Substitutions in an antibody Fv against a PTS sugar transporter subunit IIA

The starting design was an antibody Fv whose heavy chain lay over loops of the target, while its light chain reached across to a neighboring helical surface. The target was PTS sugar transporter subunit IIA from a Lentisphaerota bacterium, possibly just one domain of that protein. All structures here were computed, and every effect on binding was a prediction from a model's assessment of the interface, not a measurement.

Target sequence: MNLKKSLTIETISLDLKGAAKDEILVEMVDLLMASGHIRDRDAVLRAIVEREKRMSTGMQNGIAIPHGKTDSVDCLVAALGIKRTGVDFGALDGLPSTIFVMTVSPDSRTGPYIQFLAAISRPLNDATIRTKILAATSREEVLQLLTS

Starting design: VH: EVQLQQSGPELVQPGASVKISCKTSGYTFTSLFMHWVKQSHGKSLEWIGGIRTRDGKTSYKQSFKDKATLTVDKSSSTAYMELNSLTSEDSAVYYCATWGGYYWGQGTLVTVSA VL: DILLTQSPAILSVSPGERVSFSCRASQSVEARFHWFQQRINGSPRLLIEYGSVLASGIPSRFSGSGSGTDFTLTINSVESEDIADYYCQQFHSPSLTFGSGTKLEIK

Predicted complex (target, then binder):
Amino acid sequence: MNLKKSLTIETISLDLKGAAKDEILVEMVDLLMASGHIRDRDAVLRAIVEREKRMSTGMQNGIAIPHGKTDSVDCLVAALGIKRTGVDFGALDGLPSTIFVMTVSPDSRTGPYIQFLAAISRPLNDATIRTKILAATSREEVLQLLTS
Amino acid sequence: EVQLQQSGPELVQPGASVKISCKTSGYTFTSLFMHWVKQSHGKSLEWIGGIRTRDGKTSYKQSFKDKATLTVDKSSSTAYMELNSLTSEDSAVYYCATWGGYYWGQGTLVTVSA
Amino acid sequence: DILLTQSPAILSVSPGERVSFSCRASQSVEARFHWFQQRINGSPRLLIEYGSVLASGIPSRFSGSGSGTDFTLTINSVESEDIADYYCQQFHSPSLTFGSGTKLEIK
């Protein structure tokens, strides 16, 4: 999976401003809009929020993976945001989340999301890489850490 | 602007209890964890415990499990710490702080005197 | 619990000198590690986030380095307003811990 097809510097934020879960979700959807691949923002936001209501996407190690499926997009679109102060995202390990990776993908196809998760999981399971992401000073640095 | 406003100083007798409040503003109260820290005069900072404000789940340093009780009131965006069975060793400044120490209250001086 | 060992206990320097503070963790905390400044009668103030990221509003003369177990706080050129106690903190585990502190004095 080529992460650069789905995640670009335009959809990376080093400093999310939202102070609550719902604010983070809205901000991350707006970050996805910077891709230029989304024609229906409200459909994407609704898909994300509805999925998150079913079960929190807060994982371990400060990672959250909010996601949604809608045929209002033609391809998988991804964004990454950093909130160093942390937000209670209902994470599996009971700790605040600080790195958010949001995706939206077509509901008619499951392959792109599974491939993206496989590709992003390798760097995000590496403590050294997570440390460097949290300390990154440019969006280019974050993208390089994820794709090297 | 995030603010953590603690209740005022307490002068109490040995054996009594005290309840310190930490009223928050400038963020969604249920979005951050709240922690409590003790600082005795001339000594280091000592973590007491933390509370997940969304559901009230607590964790405590072992030495404080029988000393401190952490609670929250979501309707007033206020966290509380109660210290029981006070002794002179409990005389200290007590701080509330959000997870990671990003925002701190101004501190509450508790003085336990005979 | 993760023990944080700060050294030295006291640093005494002249204005304009470079000074470094050391903190060692008893086990890896990755980068879930902060540095704080506490001036007399003040609350702790966050200086360095996650081992190396300068906190908002902190002068650029402050910097942090390290990860895992060994962490360093540096003031490139000490100013009189930097007289304070300095603490390291780990938040890798639910049982947070602080170092014992290093007092910075100006000669």

Residues are numbered sequentially along each chain, not by an antibody numbering scheme. Heavy-chain F33, R52 and R54 gathered around target D88, with R54 forming a salt bridge, while heavy-chain T28 and S31 lay against target A20. Heavy-chain W99 and Y102 covered the loop surface around target T85. Light-chain Y50 met target R84 and L134, and light-chain E30, A31 and V53 rested on the helical stretch from target A127 to A135. Each new design was compared with the parent sequence, meaning the best one found up to that point.

Design 1. Heavy-chain L32Y, in CDR-H1, scored far below the parent sequence. The leucine had only grazed target T85 and G86, and with tyrosine the complex could not be modelled reliably. There may have been too little room for a longer, rigid ring beside this loop, although no dependable structure was available to show it. Leucine stayed.

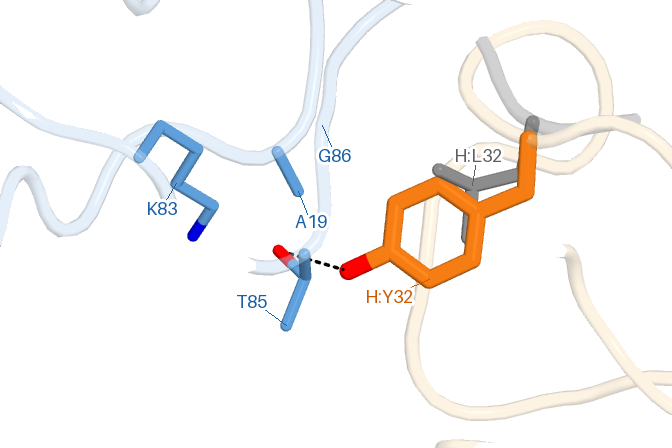
Heavy-chain L32Y near target A19, K83, T85 and G86, with the old side chain in gray, the new one in orange and target residues in blue. In every panel, a dashed line is a polar contact in that particular model; the description keeps to bonds found in a majority of the models.

Design 2. Light-chain R32Y, in CDR-L1, was predicted to strengthen binding. The arginine had hydrogen-bonded to the backbone of target N61, whereas the tyrosine only brushed N61 and G62. Trading a hydrogen bond for such light contact does not explain the gain. One possibility is that removing a positive charge helped on a face of the target that carries R84 and R130. This design became the parent sequence.

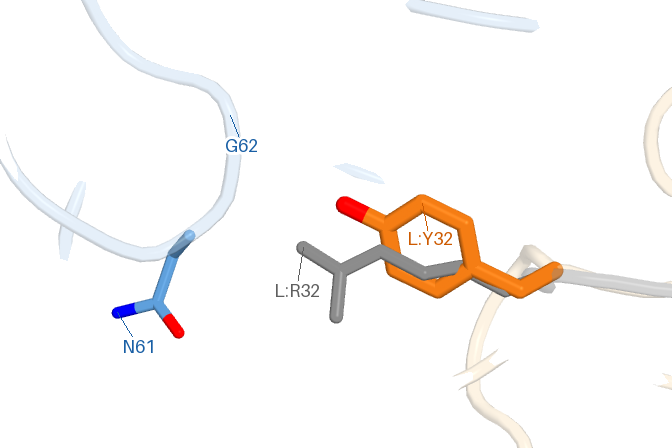
Light-chain R32Y beside target N61 and G62.

Design 3. The calculation strongly disfavored heavy-chain W99G, in CDR-H3. The tryptophan had lain across target T85, G86, P96 and T98, and without it no trustworthy binding arrangement emerged. A broad indole ring suits a surface of small residues and proline; glycine presumably left that surface uncovered and may also have loosened the CDR. Tryptophan was retained.

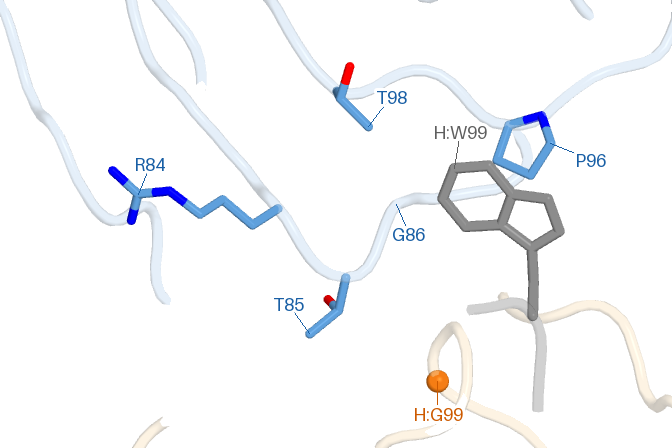
Heavy-chain W99G, laid onto the earlier design's pose, with target R84, T85, G86, P96 and T98.

Design 4. Heavy-chain G100N, at the next position in CDR-H3, scored far below the parent sequence. The glycine had made no consistent contact with the target, and the asparagine variant could not be placed with confidence, so contacts offer no explanation. Glycine may have allowed a tight turn or close approach that positioned heavy-chain W99 and Y102. It was kept.

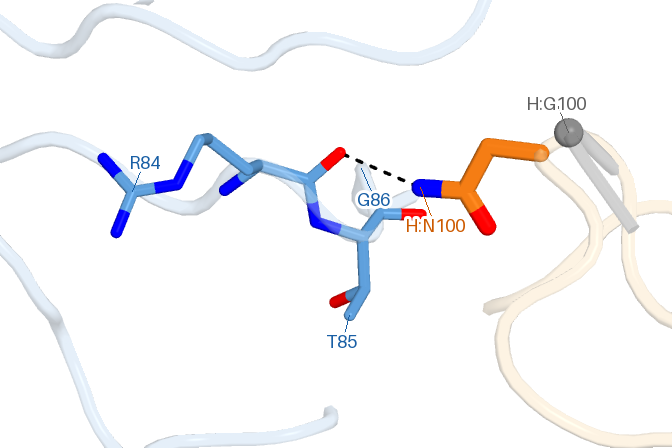
Heavy-chain G100N with target R84, T85 and G86.

Design 5. Heavy-chain R52Y, in CDR-H2, was predicted to weaken binding greatly. In the parent sequence, the arginine rested against target D88 and hydrogen-bonded to the backbone of G94. The tyrosine variant had no reliable docked structure. A flexible, positive side chain fits well between an acidic residue and exposed backbone, and a neutral ring probably could not fill that role. Arginine remained.

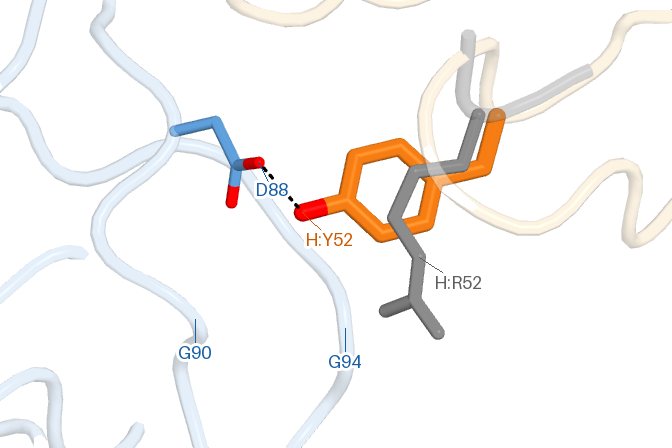
Heavy-chain R52Y near target D88, G90 and G94.

Design 6. Heavy-chain S31A, in CDR-H1, scored about level with the parent sequence. Alanine gave up the serine's hydrogen bond to the backbone of target A19, but kept both the packing on A20 and the main-chain hydrogen bond with D88. The hydroxyl therefore seemed to contribute little overall. The substitution was not carried forward.

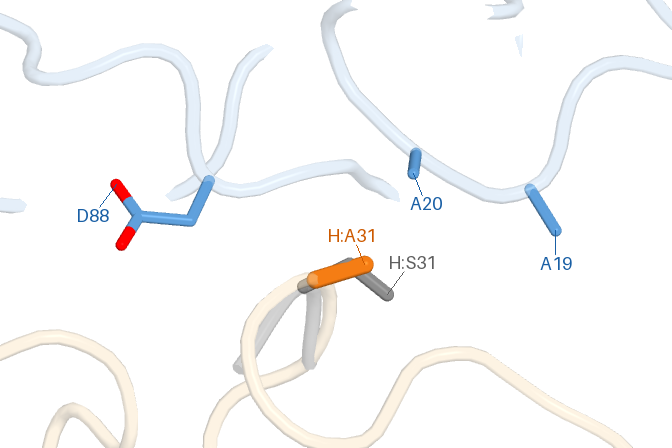
Heavy-chain S31A with target A19, A20 and D88.

Design 7. Heavy-chain Y102L, in CDR-H3, was strongly disfavored by the calculation. The tyrosine had packed against target R84 and T85 and hydrogen-bonded to the R84 backbone. Leucine kept only the T85 contact. Being shorter and lacking a hydroxyl, it apparently could not engage R84, which suggests that hydrophobicity alone was insufficient here. The parent sequence was unchanged.

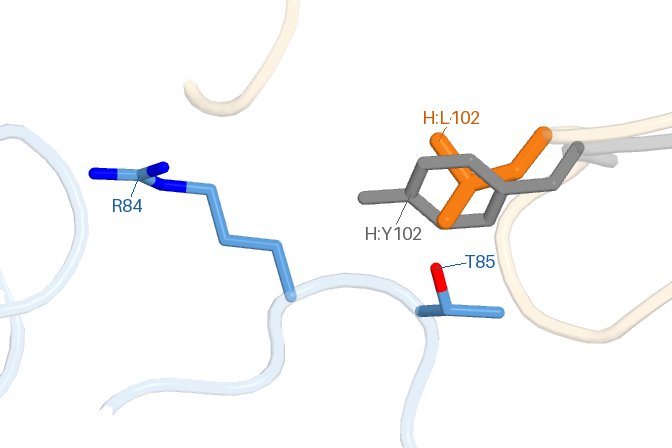
Heavy-chain Y102L beside target R84 and T85.

Design 8. Heavy-chain S31G scored above the parent sequence. Glycine lost the serine's contacts with target A19 and A20 while preserving the main-chain hydrogen bond with D88, and nearby heavy-chain T28 gained a hydrogen bond to target E23. Since alanine had made no real difference, losing the hydroxyl was unlikely to be the whole reason. Removing the side chain altogether may have let CDR-H1 settle so that T28 could reach E23. This design, which also carried light-chain R32Y, became the parent sequence.

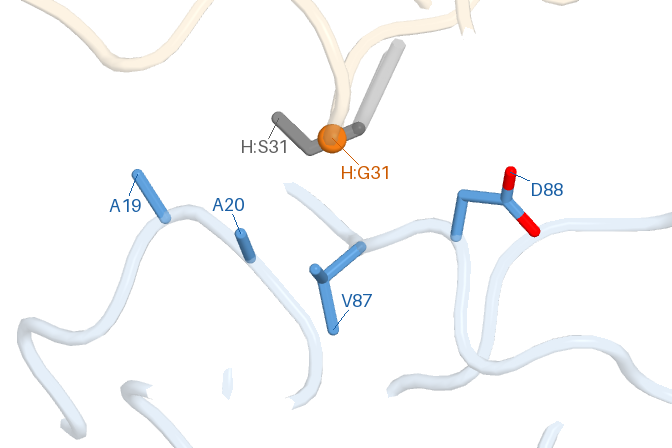
Heavy-chain S31G with target A19, A20, V87 and D88.

Design 9. Heavy-chain G31N was predicted to weaken binding sharply. The asparagine hydrogen-bonded to the backbone of target A19 and packed against A19, A20 and V87. However, the main-chain bond with D88 disappeared, as did the bond from heavy-chain T28 to target E23. The larger side chain seemed to make its own contacts at the expense of the fit of the whole CDR. Glycine was kept.

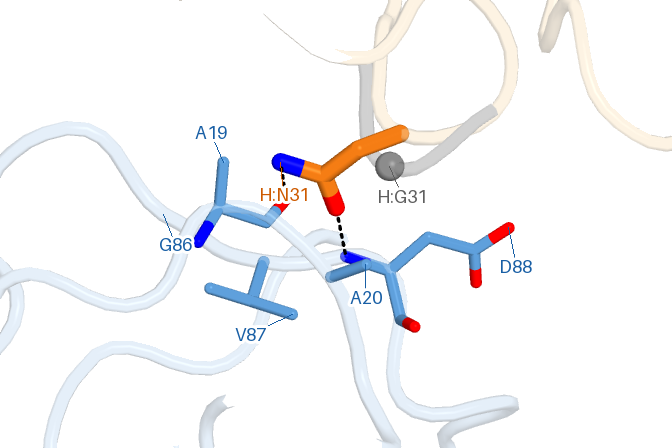
Heavy-chain G31N among target A19, A20, G86, V87 and D88.

Design 10. Heavy-chain W99G, now made in the parent sequence carrying heavy-chain G31, scored far below it. Once again, removing the ring that covered target T85, G86, P96 and T98 left no dependable model of the complex. The improvement in CDR-H1 evidently did not compensate, and tryptophan stayed.

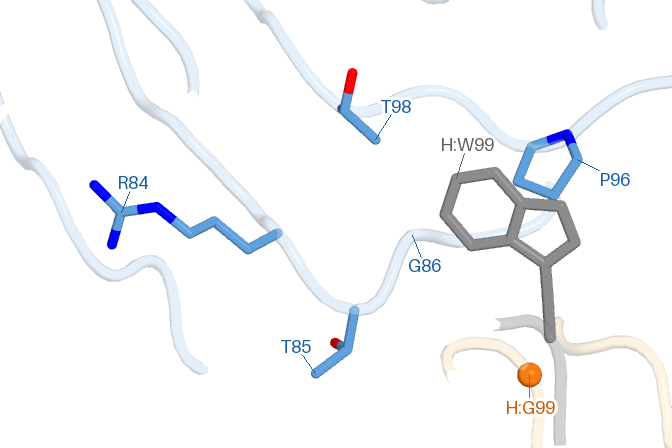
Heavy-chain W99G, overlaid on the earlier design's pose, with target R84, T85, G86, P96 and T98.

Design 11. The calculation heavily disfavored heavy-chain W99N. As with glycine, the Fv could not be positioned reliably on the target. Asparagine has a more constrained backbone than glycine but is small and polar, so the two results together pointed to loss of the broad packing surface, more than added flexibility, as the likely cause. The parent sequence stood.

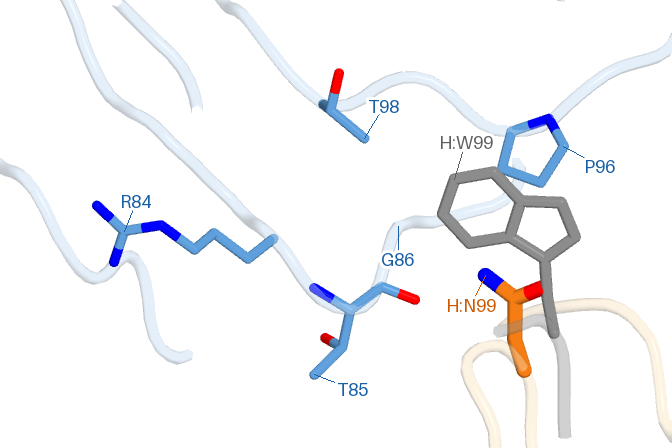
Heavy-chain W99N, placed on the earlier design's pose, with target R84, T85, G86, P96 and T98.

Design 12. Heavy-chain G31R scored far below the parent sequence. The arginine kept the main-chain bond with target D88, packed on A19 and V87, and hydrogen-bonded to T85 and the G86 backbone. It also brought its positive charge close to target K83, while heavy-chain T28 lost its bond to E23 and heavy-chain R52 lost its packing on D88. Repulsion may have contributed, but neutral asparagine had also fared badly, making bulk the more likely shared problem. Glycine remained.

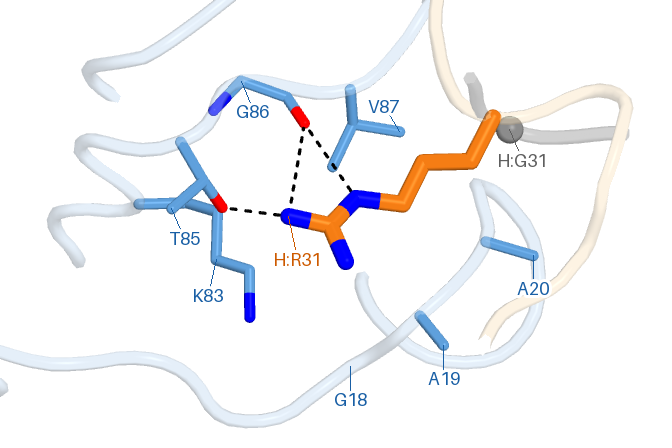
Heavy-chain G31R with target G18, A19, A20, K83, T85, G86 and V87.

Design 13. Light-chain E30D, in CDR-L1, was predicted to weaken binding. Aspartate preserved the salt bridge with target R130 but lost the glutamate's packing against A127. The extra methylene of glutamate probably let it rest on the helix while pairing with the arginine, so matching the charge was not enough. Glutamate was retained.

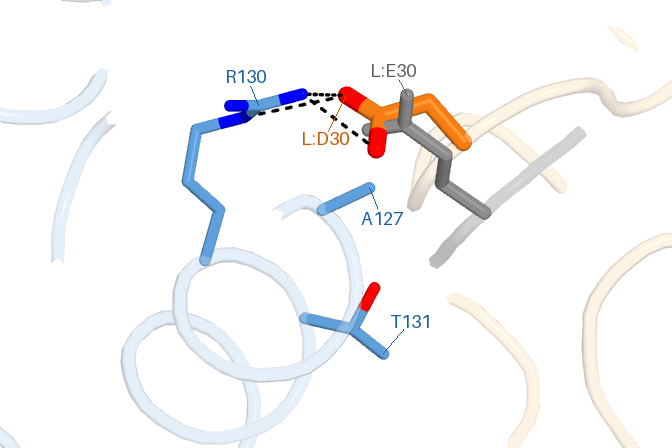
Light-chain E30D beside target A127, R130 and T131.

Design 14. Heavy-chain Y102L, repeated in the parent sequence carrying heavy-chain G31, was strongly disfavored. This time the complex could not be modelled with confidence at all. The result agreed with design 7 in suggesting that the tyrosine's packing and backbone hydrogen bond at target R84 were important, and it was kept.

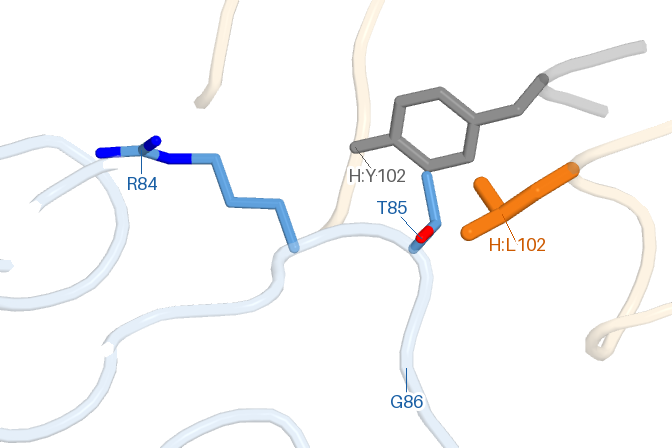
Heavy-chain Y102L with target R84, T85 and G86.

The best overall was design 8, combining light-chain R32Y and heavy-chain S31G. It scored far above the starting design, and its interface was predicted with confidence. In that model, heavy-chain Y27 also packed on target A19 and hydrogen-bonded to K83, and light-chain P94 met target L95. Light-chain Y32 was not among the steady contacts, so its benefit remained unexplained.

Final design: VH: EVQLQQSGPELVQPGASVKISCKTSGYTFTGLFMHWVKQSHGKSLEWIGGIRTRDGKTSYKQSFKDKATLTVDKSSSTAYMELNSLTSEDSAVYYCATWGGYYWGQGTLVTVSA VL: DILLTQSPAILSVSPGERVSFSCRASQSVEAYFHWFQQRINGSPRLLIEYGSVLASGIPSRFSGSGSGTDFTLTINSVESEDIADYYCQQFHSPSLTFGSGTKLEIK

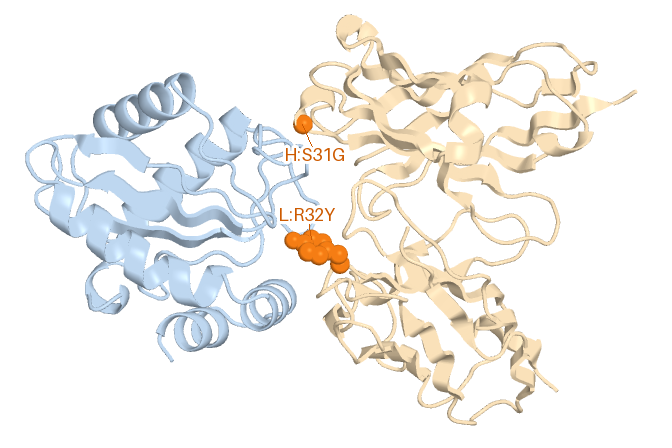
The whole final complex, with the target in pale blue, the binder in pale orange and the side chains that differ from the start as orange spheres.

For this target, the predictions favored aromatic cover over the loop surface around R84 and T85: a broad tryptophan at heavy-chain 99, and a tyrosine at heavy-chain 102 able to both pack and bond to backbone. Near target D88 they favored arginine at heavy-chain 52, and on the helix a glutamate at light-chain 30, long enough to touch A127 while pairing with R130. Heavy-chain F33 and R54 and light-chain Y50 also carried the modelled interface, but were never varied. Tyrosine was preferred to arginine at light-chain 32.

Elsewhere the predictions favored restraint. Glycine did best at heavy-chain 31, where the main chain met target D88 and neighboring T28 could reach E23; serine and alanine were tolerated, but asparagine and arginine were not, despite their added contacts. The calculations also argued against enlarging heavy-chain L32 or G100, shrinking the CDR-H3 aromatics, or shortening the acidic side chain that faces the helix.